# Substitutions in a nanobody against a Micromonosporaceae helix-turn-helix protein

Target sequence: MSGNLPTPYAELADIIASLPLLLREARRTRRLSLRAAAKELGMSFSTVSRIEAGDDCALSNAIAVLRWLDRMPIGGAS

Starting nanobody: EVQLVESGGGLVQAGGSLRLSCVASGINIGDEAMAWYRQPPGNERDWVATIDGDDIDYADSVKGRFTVSRDNAKNTLYLQMNSLEPEDTATYYCWDHDNMIWGQGTLVTVSS

Modelled complex:
């Protein structure tokens, strides 16, 4: 494994390609509605829905989602 | 099992109107976040509108011309399209967010 580790760019590309699934799973795990997730993300509920549907999104939205995925859930335990 | 079936597409002249229907089964359409998308020939799928509860968002390109509505008794989502332009030519799909299910699509052709 260690001799053929993916590059940081390949890993980032894989994460970006999986963004719809990652957002949906994190939202479900945090028990957030579309509207509640949109509020945390700073985007409209329709934008969250479009990202989960697999639509191409603005780079700023992709960055916002990635930073949100990396945060502790608001209103959850911890 | 969830299924969505679109209908109402056809050929219409620019400036005309059409109403699309999306009949759902296996869900209660009034409880779902739903959307309309379209795919112009040879192009990527474009978002048209999303409805969740009483909130509806529209793409800027259709705002003021298209209206989304629901008939819960018929379990049907509608897209009323007015002032149609040739750029509205596309296959139109309804989408159920919570189940991640697409319909089969209905073709709308707007001639100039």

The site on this helix-turn-helix protein was mostly helical. In the starting complex, the nanobody's CDR2 lay against target Arg35, Phe45 and Ser46, and its framework Trp47 rested on target Ser46 and Arg50. CDR3 reached target Arg24, Arg27, Leu34, Ser49, Glu52 and Ala53.

All structures and changes in binding described here were predicted by computation, and none was measured. Each variant was compared with its parent, the best design up to that point. Substituted residues always belong to the nanobody, and numbering is sequential along each chain rather than following an antibody scheme.

## 1. D57V/H97K

Asp57 in CDR2 lay against target Phe45 and hydrogen-bonded to Ser46. His97 in CDR3 touched target Leu34 and hydrogen-bonded to Arg27, Ser49 and Glu52. The variant was much less likely to bind, by the model, and was dropped. It could not be placed reliably. Lysine may have been a poor stand-in for a compact ring that can both donate and accept hydrogen bonds, although the valine could also have been responsible.

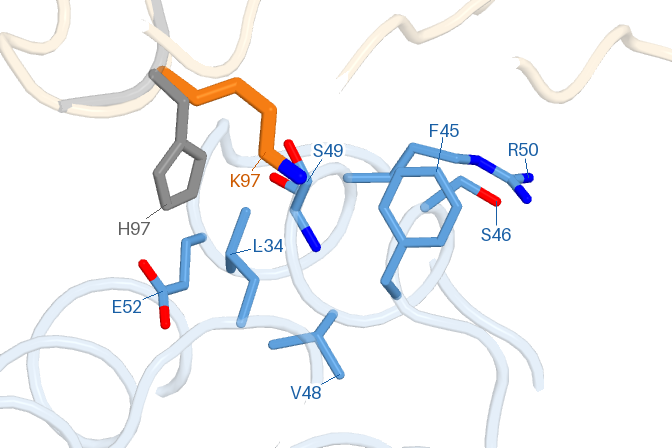
H97K overlaid on the parent's pose near target Leu34, Ser49 and Glu52, with the old side chain gray, the new one orange and target residues blue. Here and below, any dashes link polar atoms that lie close in one sampled model; the text goes by what most predictions agree on, which may be fewer bonds.

## 2. T50S/D52R/I56V/M100L

In CDR2, Thr50 rested on target Phe45 and Ser46, Asp52 met Phe45, and Ile56 only grazed it. Met100 in CDR3 lay against target Arg24. Together the substitutions made binding far less likely in the model, and the parent stayed. No dependable complex emerged. One possible cause was repulsion between the new Arg52 and target Arg35.

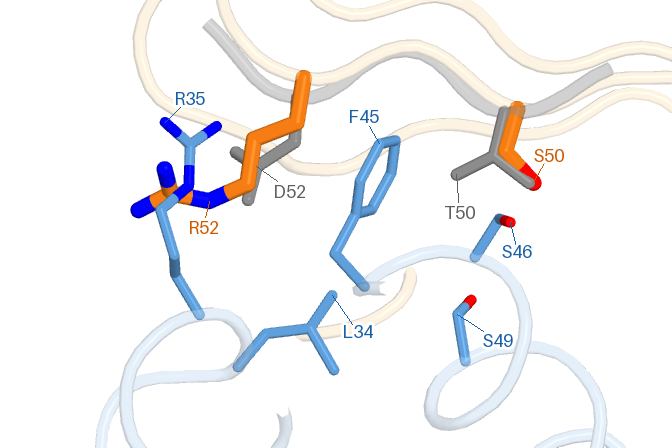
D52R and T50S with target Leu34, Arg35, Phe45, Ser46 and Ser49.

## 3. T50N/I56R/D57E/H97E

Thr50 and Asp57 both contacted target Phe45 and Ser46, Ile56 brushed Phe45, and His97 bonded to Arg27, Ser49 and Glu52. The model rated this variant much less likely to bind, so it was discarded. Its position on the target was uncertain. Glu97 would have brought a negative charge close to target Glu52, a plausible but unisolated penalty.

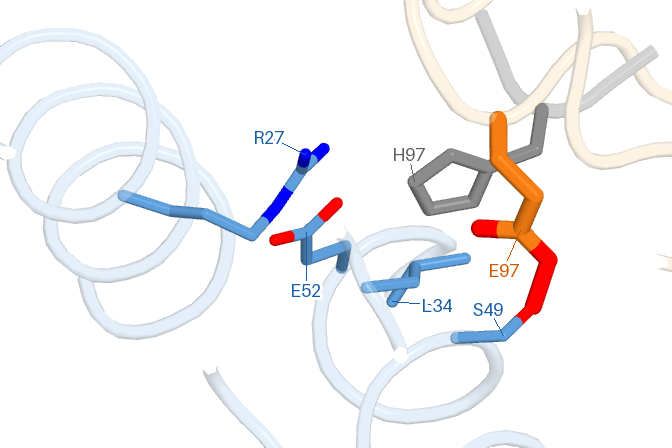
H97E among target Arg27, Leu34, Ser49 and Glu52.

## 4. T50M/D52W/D55V/D57E

All these CDR2 residues touched target Phe45. The nanobody's Asp55 also formed a salt bridge with target Arg35, and Asp57 hydrogen-bonded to Ser46. Binding became less likely, by the model, and the parent was kept.

Met50 reached target Ser49, Trp52 lay against Arg35 and made a backbone hydrogen bond to it, and Glu57 preserved the bond to Ser46. Val55 still touched Phe45 but could not form the salt bridge. The added packing may not have made up for that lost charge pair.

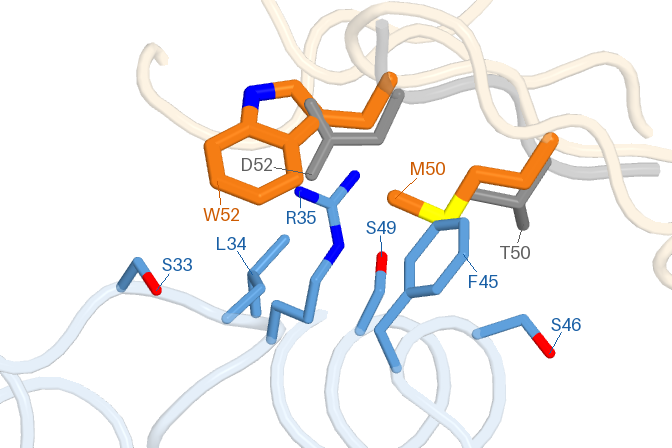
T50M and D52W with target Leu34, Arg35, Phe45 and Ser49.

## 5. T50N/D57L

Thr50 and Asp57 each sat against target Phe45 and Ser46, with the aspartate hydrogen-bonding to the serine. This pair left the nanobody less likely to bind in the model and was not retained. Without a trustworthy pose, the cause stayed unclear. Asparagine lacks threonine's methyl group and leucine is a bulky nonpolar neighbor for a serine, so either could have fitted poorly.

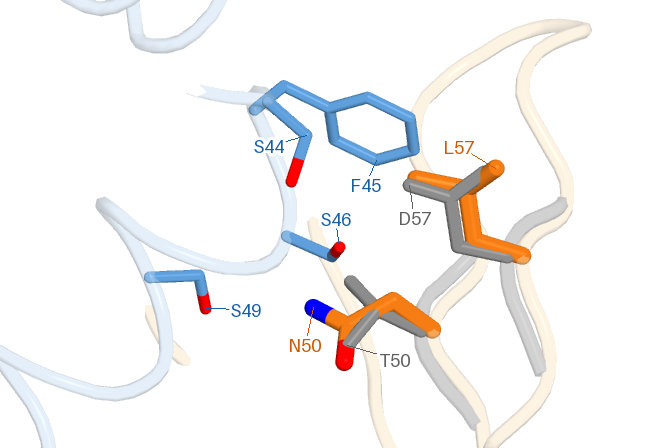
T50N and D57L overlaid on the parent's pose beside target Phe45, Ser46 and Ser49.

## 6. T50F/I56V

Thr50 contacted target Phe45 and Ser46, whereas Ile56 had only marginal contact with Phe45. By the model, the variant was less likely to bind than its parent, which stayed in place. No reliable arrangement was found. Phenylalanine may have been too large for the threonine's space, though the shortening at position 56 was not tested separately.

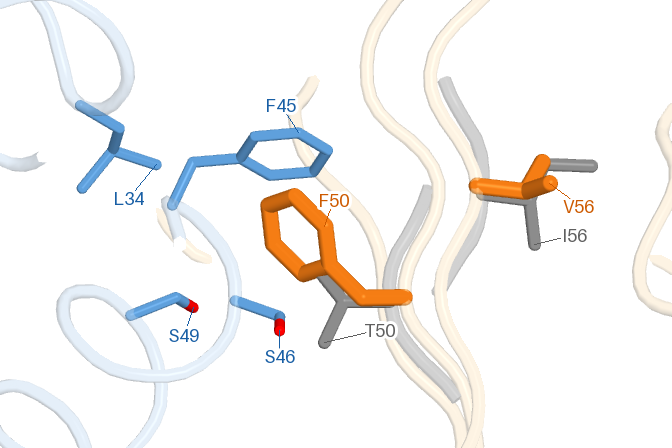
T50F and I56V with target Leu34, Phe45, Ser46 and Ser49.

## 7. D52W/D57Y

Both aspartates touched target Phe45, and Asp57 also bonded to Ser46. With aromatic residues in their places, the nanobody was far less likely to bind, by the model, and the variant was set aside. Its pose was unresolved. Trp52 had been accommodated in variant 4, which suggested that Tyr57, or the combined bulk, crowded the surface around target Phe45.

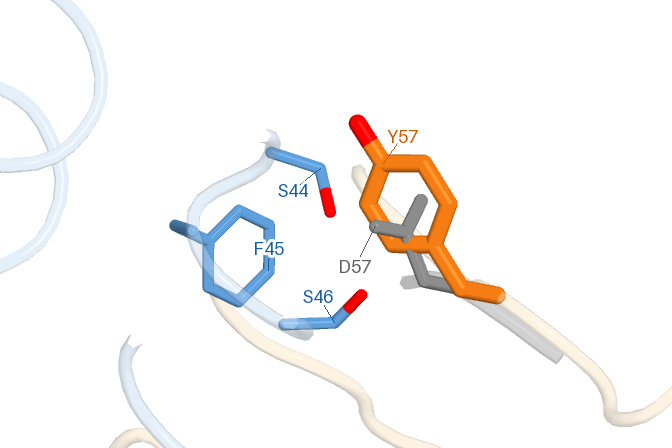
D57Y next to target Ser44, Phe45 and Ser46.

## 8. D57T

This substitution changed only Asp57, with its packing on target Phe45 and hydrogen bond to Ser46. The model judged the variant less likely to bind, and it was not carried forward.

Thr57 touched both residues but made no hydrogen bond. Elsewhere, nanobody Ala33 met target Leu34, Tyr37 met target Ala53, and Thr50 left target Ser46 and bonded to Ser49. His97 lost its bond to target Arg27 and its packing on Glu52. With so much shifting, the decline could not be attributed to the missing Ser46 bond alone.

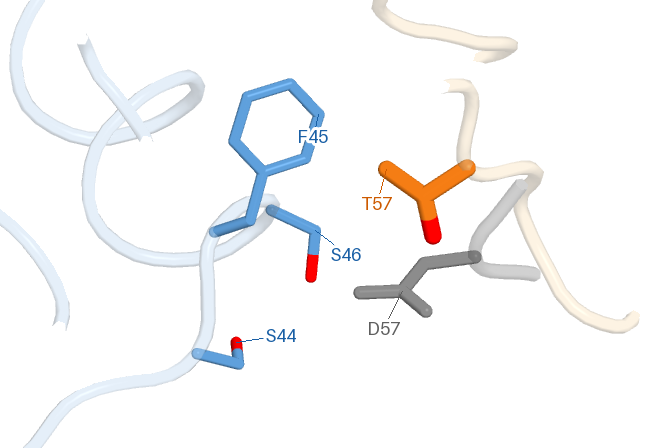
D57T next to target Ser44, Phe45 and Ser46.

## 9. D55Q/H97Y

Nanobody Asp55 paired with target Arg35 and touched Phe45, while His97 sat among target Arg27, Leu34, Ser49 and Glu52. The predicted likelihood of binding fell sharply, and the parent remained. The complex was too uncertain to read contacts from. Glutamine removed the charge needed for the salt bridge, and tyrosine was probably too long to reproduce histidine's hydrogen bonds.

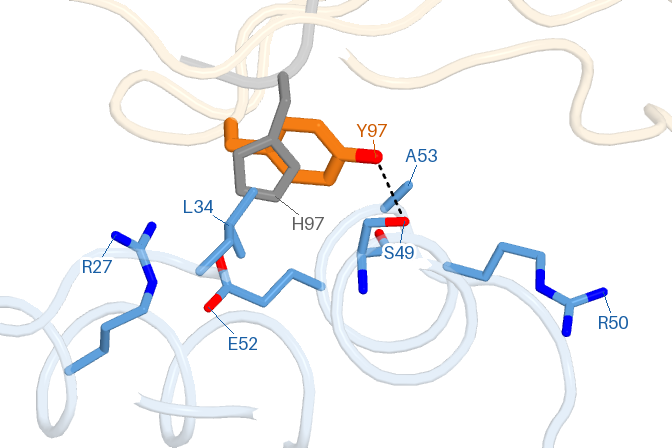
H97Y with target Arg27, Leu34, Ser49, Glu52 and Ala53.

## 10. T50I/D52S/D57Y/H97N

The old CDR2 residues all lay on target Phe45, with Thr50 and Asp57 also reaching Ser46. His97 hydrogen-bonded to target Arg27, Ser49 and Glu52. This variant was much less likely to bind in the model and was rejected. It had no well-defined pose. Asparagine can mimic some of histidine's bonding but lacks its ring, and Tyr57 may have caused crowding.

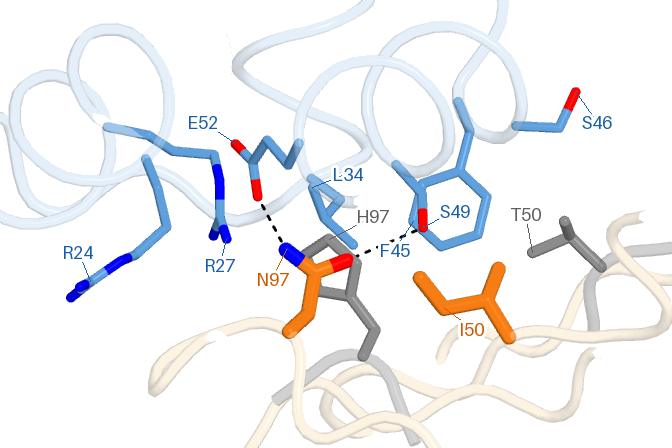
H97N and T50I with target Arg27, Leu34, Phe45, Ser46, Ser49 and Glu52.

## 11. N99S

Asn99 in CDR3 had no consistent contact with the target. The substitution made the nanobody more likely to bind, by the model, and this variant became the parent. Ser99 made no lasting contact either, so its own contacts did not explain the gain. The smaller residue may have altered the shape of the loop carrying His97 and Met100.

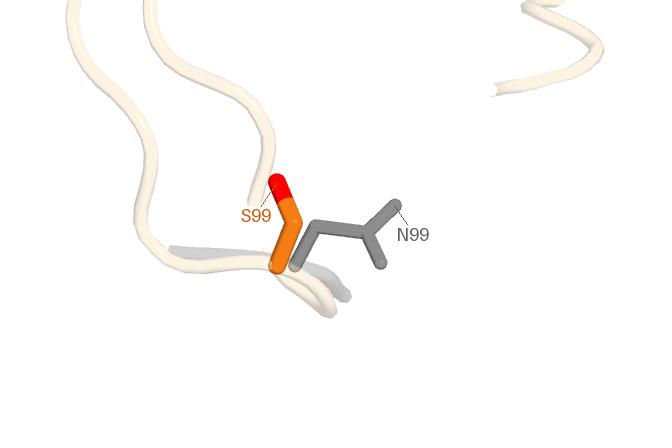
N99S, with no target residue close enough to be drawn.

## 12. T50Y/G53R/D55N/D57A

In the new parent, Gly53 skimmed target Arg35 and nanobody Asp55 formed a salt bridge with it. Thr50 and Asp57 lay in the patch around target Phe45 and Ser46. Binding was far less likely for this variant, by the model, so the N99S parent stood. No credible pose was obtained. Adding a positive charge near target Arg35 while removing a negative one was probably unfavorable, and Tyr50 added bulk. The effect of Ala57 could not be separated.

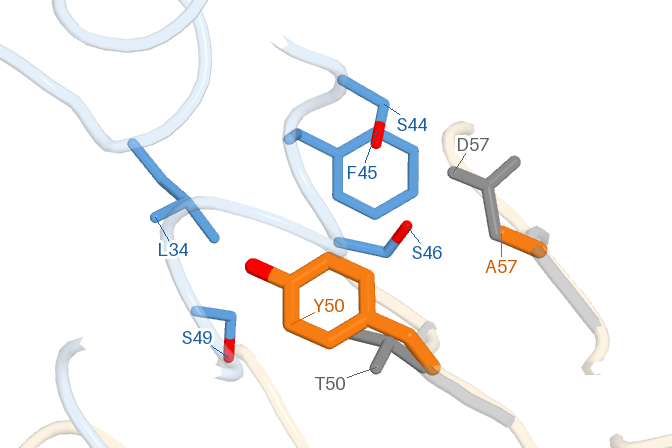
T50Y and D57A overlaid on the parent's pose near target Phe45, Ser46 and Ser49.

## 13. D52Y/D57W/H97K/M100A

In this parent, Asp52 touched target Phe45 and held Arg35 through a salt bridge and a backbone hydrogen bond. Asp57 bonded to target Ser46, and Met100 rested on target Arg24. His97 contacted target Leu34 and Ser49, and bonded to Glu52 and, through its backbone, to Arg24. The model found the variant much less likely to bind, and it went no further. Its placement was unreliable, perhaps because CDR2 gained large rings while CDR3 lost contacting side chains.

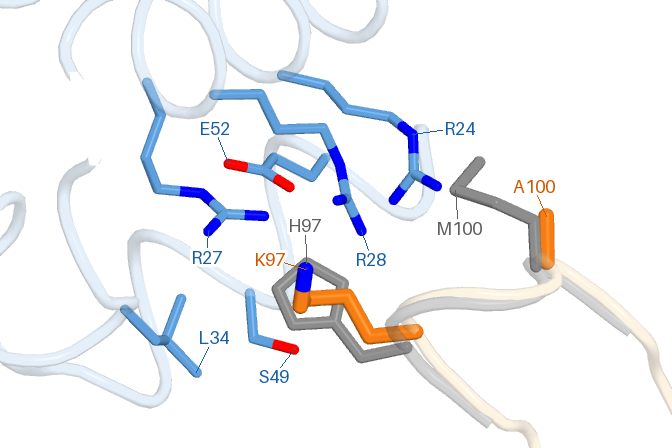
H97K and M100A overlaid on the parent's pose with target Arg24, Leu34, Ser49 and Glu52.

## 14. A33V/I51L/I56L/D98E

Ala33 in CDR1 grazed target Leu34, and Ile51 and Ile56 in CDR2 grazed Phe45. Asp98 in CDR3 made a salt bridge with target Arg28 and a backbone hydrogen bond to Arg24. These conservative substitutions left the nanobody less likely to bind in the model, and none was kept.

Val33 packed against target Leu34, and Glu98 preserved both of the aspartate's interactions. Leu56 still brushed Phe45, while Leu51 had no regular contact. These small differences offered no clear explanation.

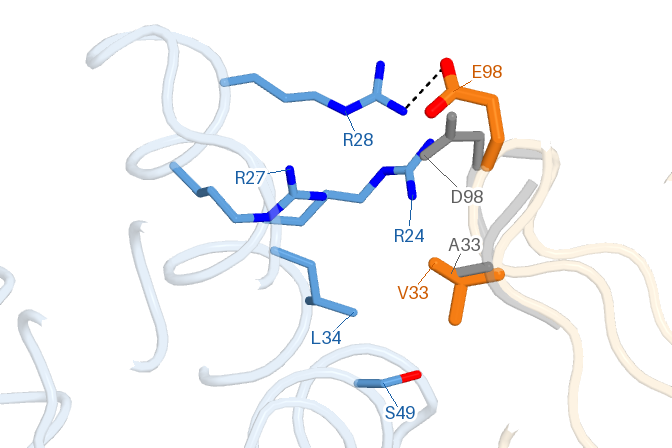
D98E and A33V with target Arg24, Arg28 and Leu34.

## 15. D31E

Asp31 in CDR1 had no persistent contact with the target. Lengthening it made binding less likely, by the model, and the parent was unchanged. Glu31 kept the same charge and also stayed clear of the target, so the contacts did not account for the result.

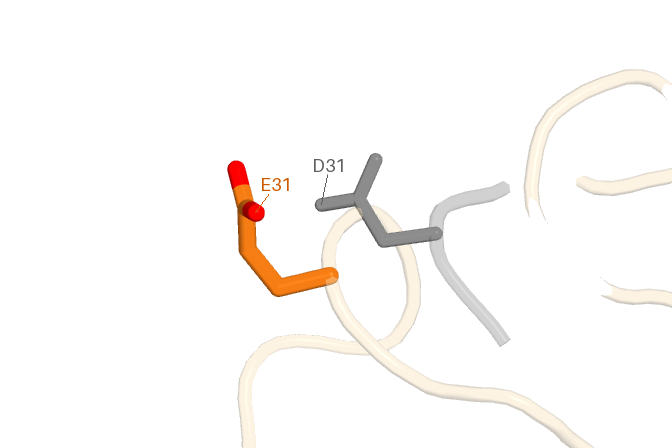
D31E, with no target residue within drawing range.

## 16. D57A/W95F

Asp57 touched target Phe45 and bonded to Ser46, and Trp95 in CDR3 rested on target Ala53. The variant was more likely to bind, by the model, and replaced the parent.

Ala57 touched only target Phe45, and Phe95 stayed on Ala53. Nanobody Ala33 gained packing on target Leu34, while framework Tyr37 reached target Ala53 and hydrogen-bonded to target Asp55. Thr50 lost its packing on target Ser46, as did His97 on target Glu52.

The bond from position 57 to Ser46 was therefore dispensable here. The smaller side chains may have let the nanobody settle differently, but variant 8 had shown similar shifts without benefit, and neither substitution could be credited alone.

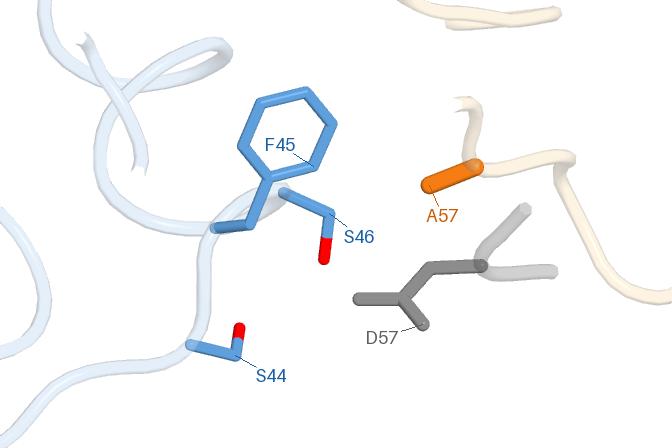
D57A next to target Ser44, Phe45 and Ser46.

## 17. I56F/M100F

Ile56 made glancing contact with target Phe45, and Met100 now lay across target Pro20, Leu21 and Arg24. With both as phenylalanine, binding was far less likely in the model, so the parent was retained. Each new ring touched the same residues as its predecessor, leaving the large drop unexplained by contacts. A rigid ring may have fitted the target helix less well than flexible methionine, or Phe56 may have disturbed CDR2.

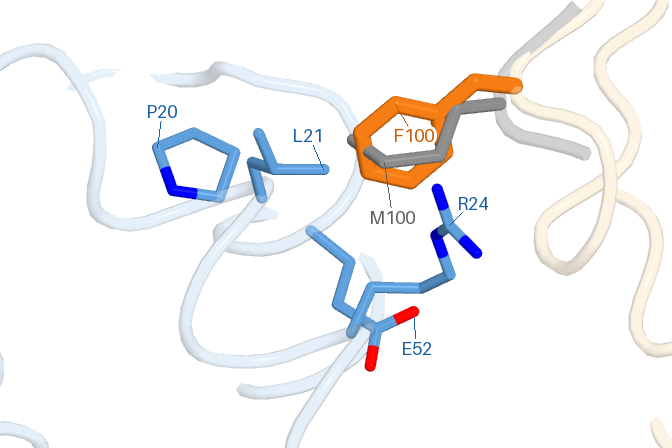
M100F with target Pro20, Leu21, Arg24 and Glu52.

## 18. N28I/D31E/D52Q/D98K

Asn28 and Asp31 in CDR1 had no sustained target contact. Asp52 touched target Leu34 and Phe45 and hydrogen-bonded to the Leu34 backbone. Asp98 formed a salt bridge with target Arg28 and a backbone hydrogen bond to Arg24. The model rated the combination more likely to bind, and it became the parent.

Ile28 and Glu31 remained off the target. Gln52 kept the Leu34 backbone bond and lay against target Ser33 and Phe45. Lys98 gave up Arg28 and only brushed Arg24. Meanwhile, nanobody Glu32 gained salt bridges with target Arg24 and Arg27, and His97 regained its packing on target Glu52.

Removing the acid at position 98 may have freed Arg24 to pair with Glu32. No substitution was isolated as the cause, and D31E alone had been unfavorable in an earlier parent.

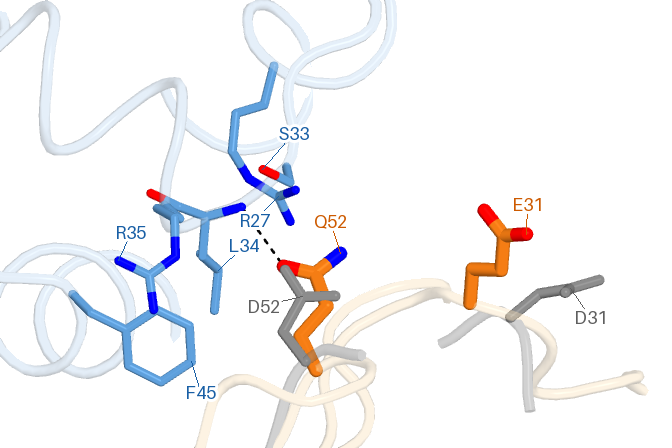
D52Q and D31E with target Arg27, Ser33, Leu34, Arg35 and Phe45.

## 19. F95M

Phe95 lay against target Glu52 and Ala53. With methionine there, the nanobody was less likely to bind, by the model, and phenylalanine was kept. Met95 still touched Ala53 but no longer packed on Glu52. A flat ring probably covered this stretch of helix better than a narrow, flexible chain.

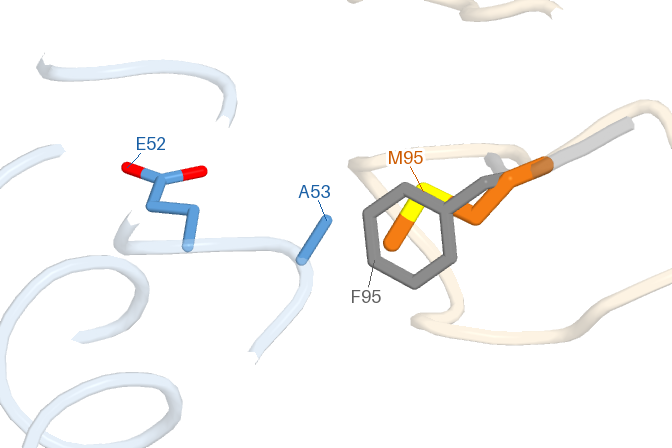
F95M with target Glu52 and Ala53.

## The final design and what the predictions favor

The best design was variant 18, which carried N28I/D31E/D52Q/D57A/W95F/D98K/N99S relative to the start. By the model, it was far more likely to bind than the starting nanobody, and its interface was predicted with confidence.

Final nanobody: EVQLVESGGGLVQAGGSLRLSCVASGIIIGEEAMAWYRQPPGNERDWVATIQGDDIAYADSVKGRFTVSRDNAKNTLYLQMNSLEPEDTATYYCFDHKSMIWGQGTLVTVSS

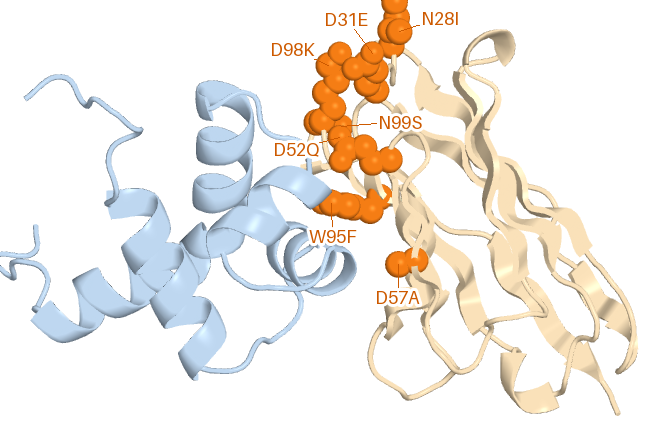
The whole final complex, with the target pale blue, the nanobody pale orange and side chains that differ from the start as orange spheres.

Around target Phe45, the predictions favored small or moderate side chains: Thr50, which also bonded to target Ser49, Ala57, and Gln52, which bonded to the target Leu34 backbone. They favored acids facing the target's arginines, with nanobody Asp55 at Arg35 and Glu32 at Arg24 and Arg27. The bridge to target Arg28 was dispensable.

In CDR3, they favored His97 bonding to target Ser49 and Glu52, an aromatic Phe95 over target Ala53, and flexible Met100 against target Pro20 and Arg24. Serine was preferred to asparagine at position 99 despite making no steady contact. Framework aromatics completed the interface, with Tyr37 and Trp102 at target Ala53 and Trp47 at target Ser46 and Arg50, though none was varied.

Every variant that replaced nanobody Thr50, Asp55, His97 or Met100 fared worse, always alongside other substitutions, so the case for keeping each was suggestive rather than proven. With the same caution, the predictions argued against adding large aromatic side chains to CDR2 around target Phe45, and against placing positive charge near target Arg35.